Designing a minibinder against a bS18 acetyltransferase

The starting design is an 89-residue helical minibinder that lays helices 2 and 4 across strands and adjoining loops of its target, the [ribosomal protein bS18]-alanine N-acetyltransferase from Micrococcaceae. All structures and binding outcomes here are computed, not measured.

Target sequence: MSVELRAMTAGDIPAVHQLETELFPEDAWPLAGFESELAQADTRKYWVYEDEGRVIGYAGLCTVLPISDVQTIAISPEYQGQGLGRKMMNLLIDTARELKALDVMLEVRFDNPTAINLYESLGFTTIHRRPRYYKGGIDALIMRLQLEKETNA

Starting binder: MIEKAKELFDKILEKFKDSKNEEIKKLVFYITIYYEEIFKLIEERKDKKLLKELEEILKEFLEDKETLESLKIFYKKMSLLLKKVKKNQ

The two are predicted to dock like this:
């Protein structure tokens, strides 16, 4: 497989930002936003997918115990449907577990069934729905994956 | 009986209403979600044992020092209580 998953570096930010503006034209983070995230290495961890020198996906996790939050996750449309999103999510979840978080949290548009289905297949459940959270009156679902397994009933 | 749990939780929210600390705000946000779900289940099931368990957690936090660490412990107890309650569904 030519697609590699590795830690994001400052040198990746221009390419990540370009993909961000293509994928999220109304809600793209500014370039300085990614710079700020990488500068906060004590709580933030970021990765890229690279295919022969091109960034084709990225994700970030913010962990402030007991909670890890998925800050962003994006895969270029040409590379979707190949399991890359699931592989990235598993990396984020494993990282949160290694850091000893109790929960992984994310927010997702209620009208994004593809993403919701992926998260549910990984064990996330909806714990809250915020009405009209996004522009255009779109509700957000807050989804949680509990990392600690309870054995007492 | 139910009014006591509401009074206890309102006191907790009052303590943090003006916080500008993002970590505290995030923890309080999720704790509130867990509280509302647990309380809904107590009312639906008329579960006096669950109500006592919730009240004990709320009282313990109110009597504890207002520290970030005590808030994280409170978060954990509320999260685990909700998981226990849904598991018994």
């Amino acid at each position: 497989m030519s697609v590699e998953l590795r830690a994001m570096t400052a040198g990746d930010i221009p390419a990540v930002h370009q993909l961000e503006t293509e994928l999220f034209p109304e809600d793209a983070w500014p370039l300085a936003g990614f710079e700020s995230e990488l500068a906060q290495a004590d709580t933030r961890k970021y990765w890229v997918y690279e295919d022969e020198g091109r960034v084709i996906g990225y994700a970030g996790l913010c962990t402030v115990l007991p909670i890890s939050d998925v800050q962003t996750i994006a895969i270029s449309p040409e590379y979707q449907g190949q399991g890359l999103g699931r592989k990235m999510m598993n990396l984020l979840i494993d990282t949160a577990r290694e850091l000893k978080a109790l929960d992984v949290m994310l927010e997702v548009r209620f009208d994004n069934p593809t993403a919701i289905n992926l998260y549910e297949s990984l064990g996330f459940t909806t714990i809250h729905r915020r009405p009209r959270y996004y522009k255009g009156g779109i509700d957000a679902l807050i989804m949680r994956l509990q990392l600690e397994k309870e054995t007492n009933a | 009986m139910i009014e006591k749990a509401k009074e206890l939780f309102d006191k907790i929210l009052e303590k943090f209403k003006d916080s500008k600390n993002e970590e505290i705000k995030k923890l309080v946000f999720y704790i509130t979600i867990y509280y509302e779900e647990i309380f809904k289940l107590i009312e639906e099931r008329k579960d006096k044992k669950l109500l006592k368990e919730l009240e004990e957690i709320l009282k313990e936090f109110l009597e504890d020092k207002e520290t970030l660490e005590s808030l994280k412990i409170f978060y954990k107890k509320m999260s685990l209580l909700l998981k226990k309650v849904k598991k018994n569904q």

Each variant is compared with the parent, the best design so far. Replacements are always in the binder, and the residues they touch belong to the target.

1. Problem: F29 in helix 2 rests against R130 and I142. Y75 in helix 4 touches P66, I67 and L102 and hydrogen-bonds to D103. What does F29K/Y75L do? Solution: Predicted binding is weaker, and the parent stays. No reliable pose emerges. Removing both aromatic rings may cost too much packing, but their effects cannot be separated.

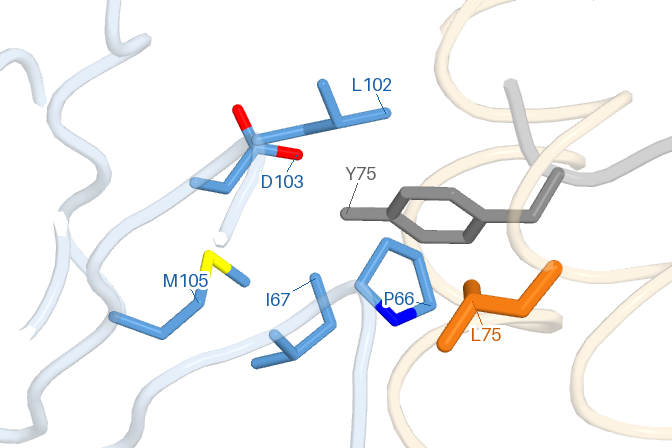
Y75L near P66, I67 and D103, with the old side chain gray, the new one orange and target residues blue. Each close-up shows one of several predicted models, with close polar atoms joined by dashes; a bond that most other predictions lack is treated as absent in the text.

2. Problem: K26 in helix 2 touches I67 and forms a salt bridge with D69, while K86 in helix 4 has no lasting contact. How does K26F/K86E fare? Solution: Predicted affinity is higher, making this the parent. F26 lies against V64, I67 and D69, and E86 pairs with R144. Nonpolar coverage and the new charge pair may both help.

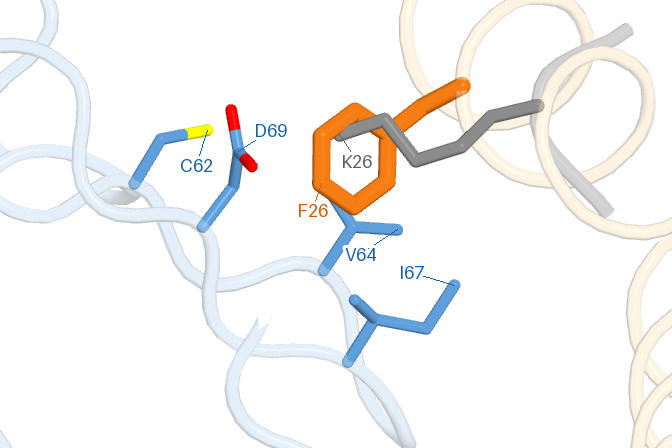
K26F beside target C62, V64, I67 and D69.

3. Problem: In helix 2, I33 contacts H128 and I142, and E37 touches I127 and hydrogen-bonds to H128. What follows from I33V/E37M? Solution: The calculation disfavors it, so it is dropped. V33 touches I127 and H128 but misses I142, and M37 keeps only I127. Shorter reach or the lost E37 bond could be responsible.

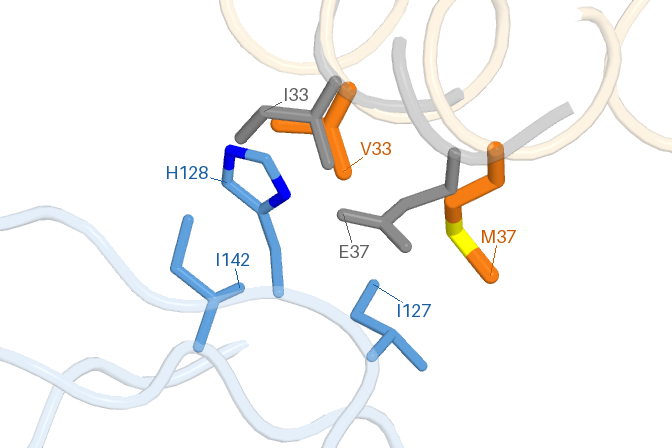
I33V/E37M with target I127, H128 and I142.

4. Problem: I33 sits against H128 and I142, and K76 in helix 4 against P66 and L102. What about I33H/K76M? Solution: Predicted binding is much weaker, and the parent stands. The binder has no dependable placement. A polar ring may fit poorly beside I142, though M76 could also contribute.

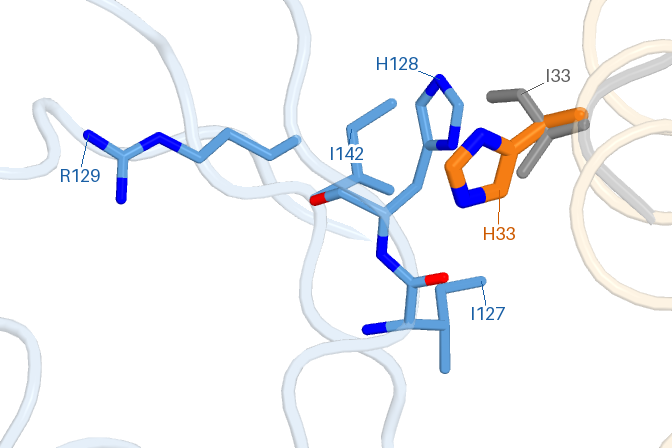
I33H overlaid on the parent's pose, near target H128 and I142.

5. Problem: K72 in helix 4 lies along the loop residues L65 and P66. Does K72Q matter? Solution: The calculation favors it, and it is carried forward. Q72 keeps both contacts and hydrogen-bonds to the L65 backbone, while binder Y34 gains M105. The neutral amide probably suits the loop's exposed backbone.

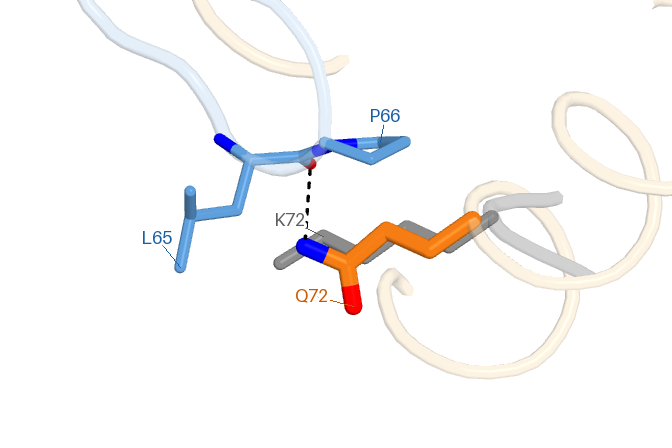
K72Q beside target L65 and P66.

6. Problem: In helix 2, E23 touches V64, while Y30 covers I67, D69 and M105 and hydrogen-bonds to D69. How does E23L/Y30G compare? Solution: Predicted affinity is far lower, so the parent remains. No trustworthy pose is found. Glycine removes a central side chain and tends to destabilize helices, making it the likelier cause.

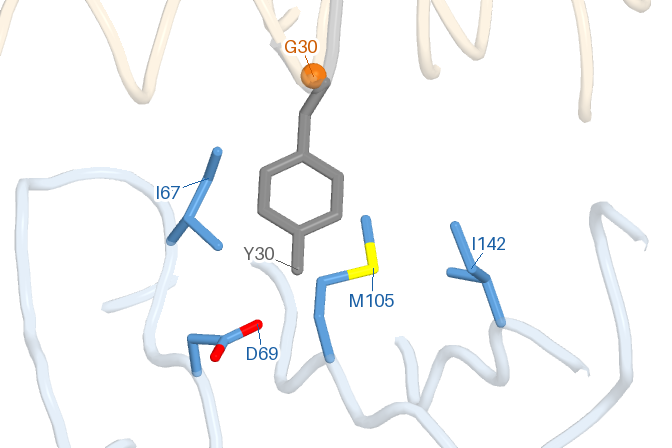
Y30G overlaid on the parent's pose, near target I67, D69 and M105.

7. Problem: I33 contacts H128 and I142, and L82 in helix 4 only grazes R144. What does I33D/L82M do? Solution: It is strongly disfavored by the calculation and discarded. Its placement is uncertain. A charge beside nonpolar I142 may be costly, although M82 is not tested alone.

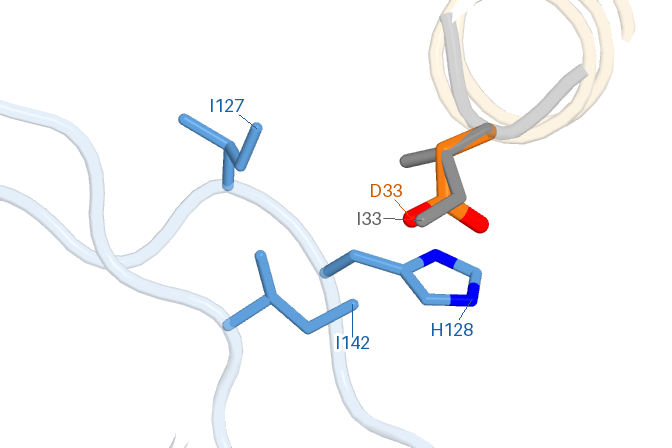
I33D overlaid on the parent's pose, near target I127, H128 and I142.

8. Problem: Y30 covers I67, D69 and M105, with a hydrogen bond to D69. What happens with Y30H? Solution: Predicted binding is stronger, giving a new parent. H30 keeps the same contacts, and binder E36 gains a hydrogen bond to H128 and a salt bridge with R130. The smaller ring may let helix 2 settle more comfortably.

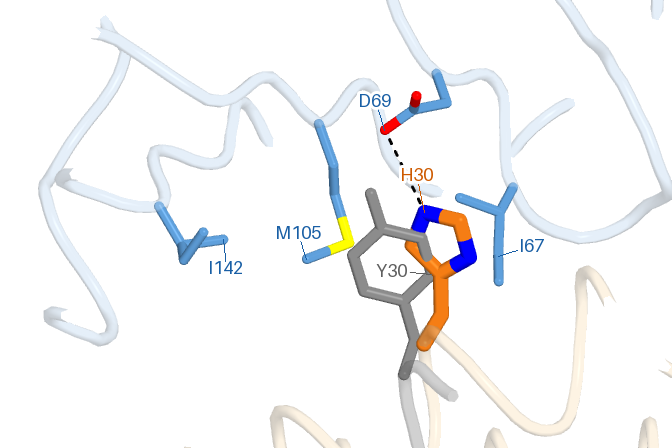
Y30H with target I67, D69 and M105.

9. Problem: I33 now touches M105, H128 and I142, and nearby E36 bonds to H128 and R130. How does I33D/E36Y fare? Solution: Predicted affinity is lower, and the parent is kept. D33 pairs with R130 but leaves M105, while Y36 merely rests on H128. Binder H30, Y34 and E37 also lose hydrogen bonds, which the new salt bridge apparently cannot offset.

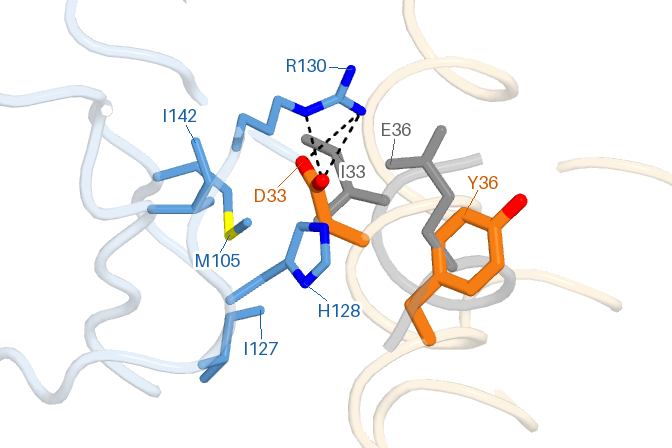
I33D/E36Y near target M105, H128, R130 and I142.

10. Problem: In helix 2, F26 spans C62, V64, I67 and D69, and T32 just brushes R130. What follows from F26L/T32Y? Solution: Predicted binding is much weaker, so neither is retained. L26 loses C62 and I67, Y32 finds no lasting partner, and binder H30 loses D69. Leucine probably underfills the patch, though Y32 may share the cost.

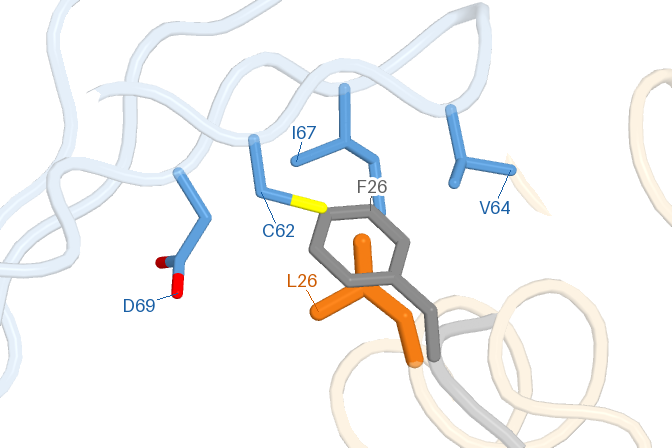
F26L against target C62, V64, I67 and D69.

11. Problem: Y75 touches P66 and I67 and hydrogen-bonds to D103, while K83 in helix 4 skims Q146 and E150. What about Y75L/K83R? Solution: The calculation favors the pair, which becomes the parent. L75 keeps P66 and I67. R83 forms a salt bridge with D103, hydrogen-bonds to the L102 and L147 backbones, and touches Q146. This network plausibly replaces the tyrosine's bond, support that L75 lacked in variant 1.

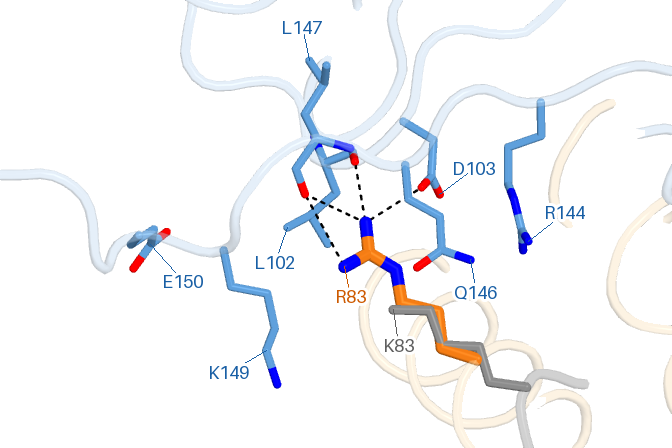
K83R among target L102, D103, Q146 and L147.

12. Problem: In helix 2, L27 touches V64, while Y34 covers I67, M105 and I127 and hydrogen-bonds to D103. How does L27R/Y34D compare? Solution: Predicted affinity falls sharply, and the parent stays. No credible pose remains. D34 may repel D103, and R27 may suit nonpolar V64 poorly.

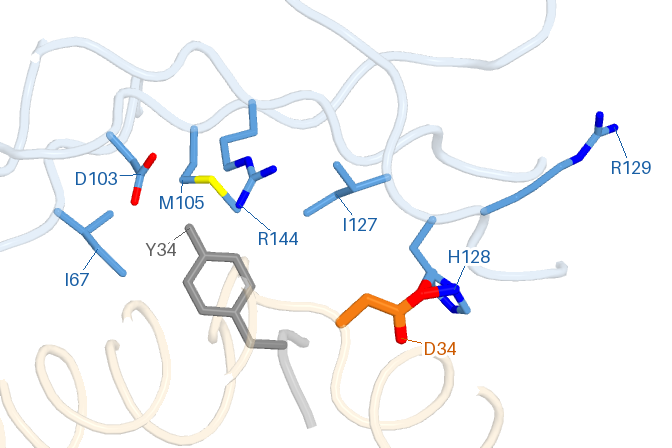
Y34D with target I67, D103, M105 and I127.

13. Problem: K11 in helix 1 has no regular contact, and Y34 meets I67, M105, I127 and D103. What does K11E/Y34R do? Solution: Predicted binding is about the same, so the parent is retained. E11 remains unengaged. R34 keeps M105 and pairs with D103, so charge attraction may compensate for lost ring packing.

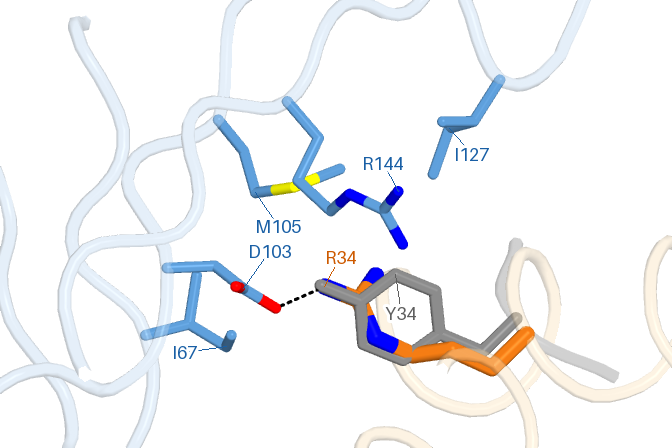
Y34R with target D103, M105 and I127.

14. Problem: E23 touches T43 and V64, and F29 now only grazes E107 and R130. What happens with E23M/F29K? Solution: Predicted affinity is essentially unchanged, as is the parent. M23 keeps the same partners, and K29 forms salt bridges with D69 and E107. These may be offset by binder H30 losing its bond to D69.

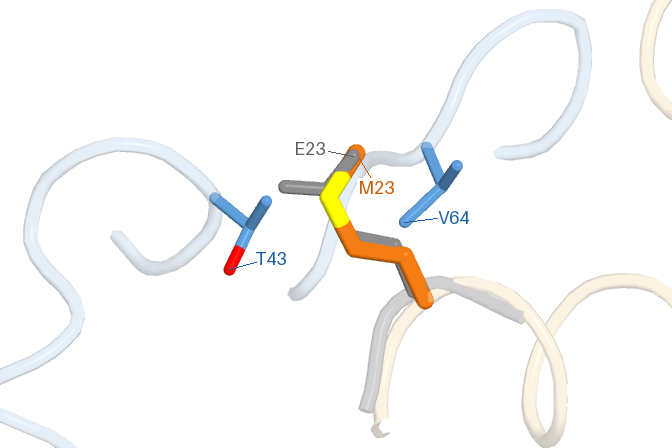
E23M beside target T43 and V64.

15. Problem: K76 rests on L102. Does K76R matter? Solution: The calculation shows no clear preference, and K76 stays. R76 also reaches P66, but both side chains are long and positive and probably serve alike.

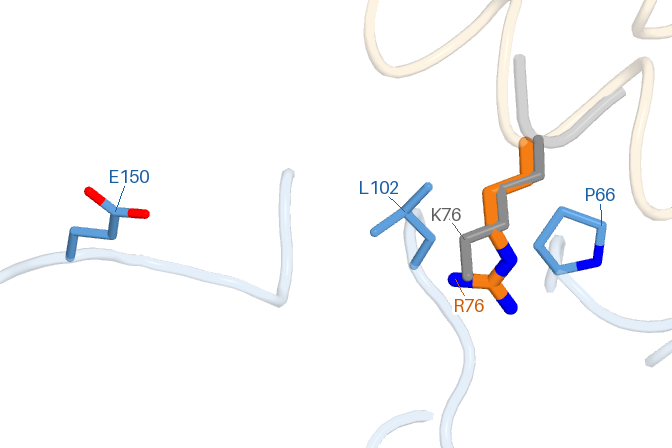
K76R near target P66 and L102.

16. Problem: E22 in helix 2 touches the loop residue Q40. How does E22N fare? Solution: Predicted binding holds level, and the parent stands. N22 hydrogen-bonds to Q40, perhaps gaining little over bonding to water.

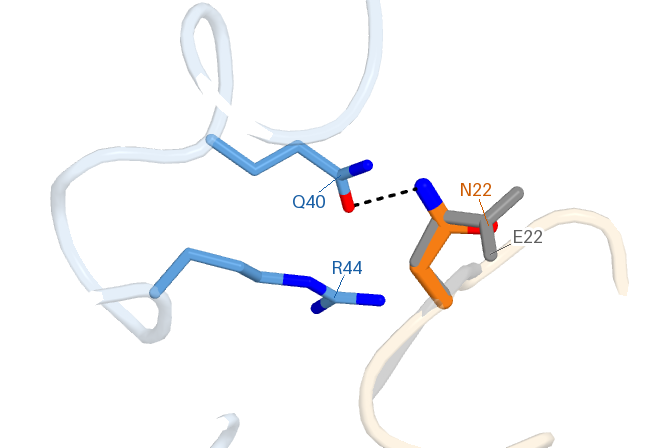
E22N near target Q40 and R44.

17. Problem: E22 touches Q40, and L75 lies against P66 and I67. What follows from E22R/L75P? Solution: Predicted affinity is lower, so the pair is dropped. R22 hydrogen-bonds to Q40, but P75 loses I67, and binder Q72 loses its bond to L65. Proline probably distorts helix 4.

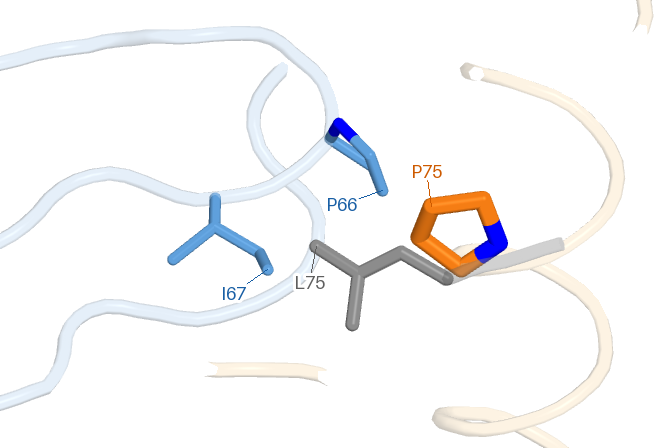
L75P beside target P66 and I67.

18. Problem: H30 covers I67, D69 and M105 and hydrogen-bonds to D69, while L80 in helix 4 touches K149. What about H30N/L80E? Solution: The calculation disfavors it, and the parent remains. N30 keeps only I67, and E80 hardly reaches K149. Lost packing at either position could explain the decline.

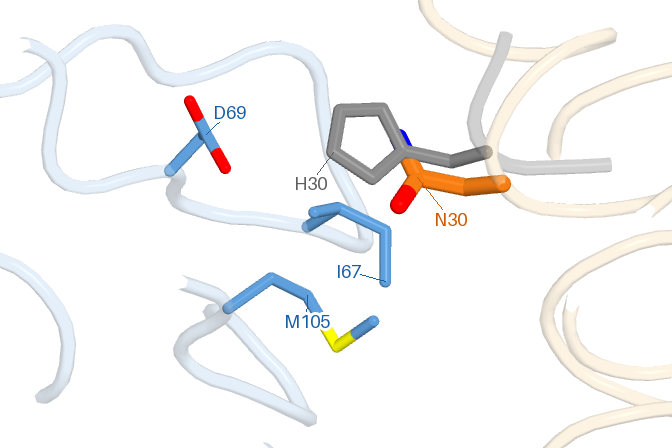
H30N with target I67, D69 and M105.

The best design is variant 11, which carries K26F/Y30H/K72Q/Y75L/K83R/K86E. Its predicted binding is much stronger than the starting design's, and its interface is modelled with confidence.

Final binder: MIEKAKELFDKILEKFKDSKNEEIKFLVFHITIYYEEIFKLIEERKDKKLLKELEEILKEFLEDKETLESLQIFLKKMSLLLRKVEKNQ

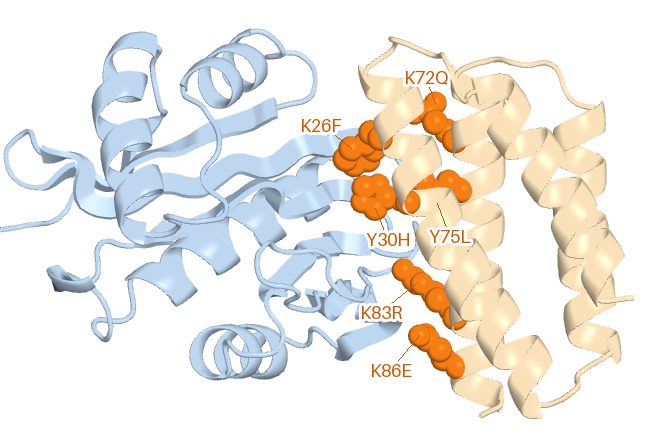
The final complex, with the target pale blue, the binder pale orange and side chains that differ from the start as orange spheres.

On helix 2, the predictions favor F26 over the target's C62, V64 and I67, and a compact polar ring, H30, against I67, D69 and M105. They favor nonpolar I33 beside I142, with E36 and E37 bonding to H128. Position 34 accepts tyrosine or arginine, both able to engage D103 and M105.

On helix 4, they favor Q72 for the target's L65 backbone, nonpolar packing from position 75 on P66 and I67, R83 for D103 and nearby backbone, and E86 opposite R144. Binder positions 22, 23, 29 and 76 tolerate some change.

Although these replacements are tested only in pairs, the predictions argue against smaller side chains at 26, glycine or asparagine at 30, smaller or polar residues at 33, an acid at 34 facing D103, and proline within helix 4.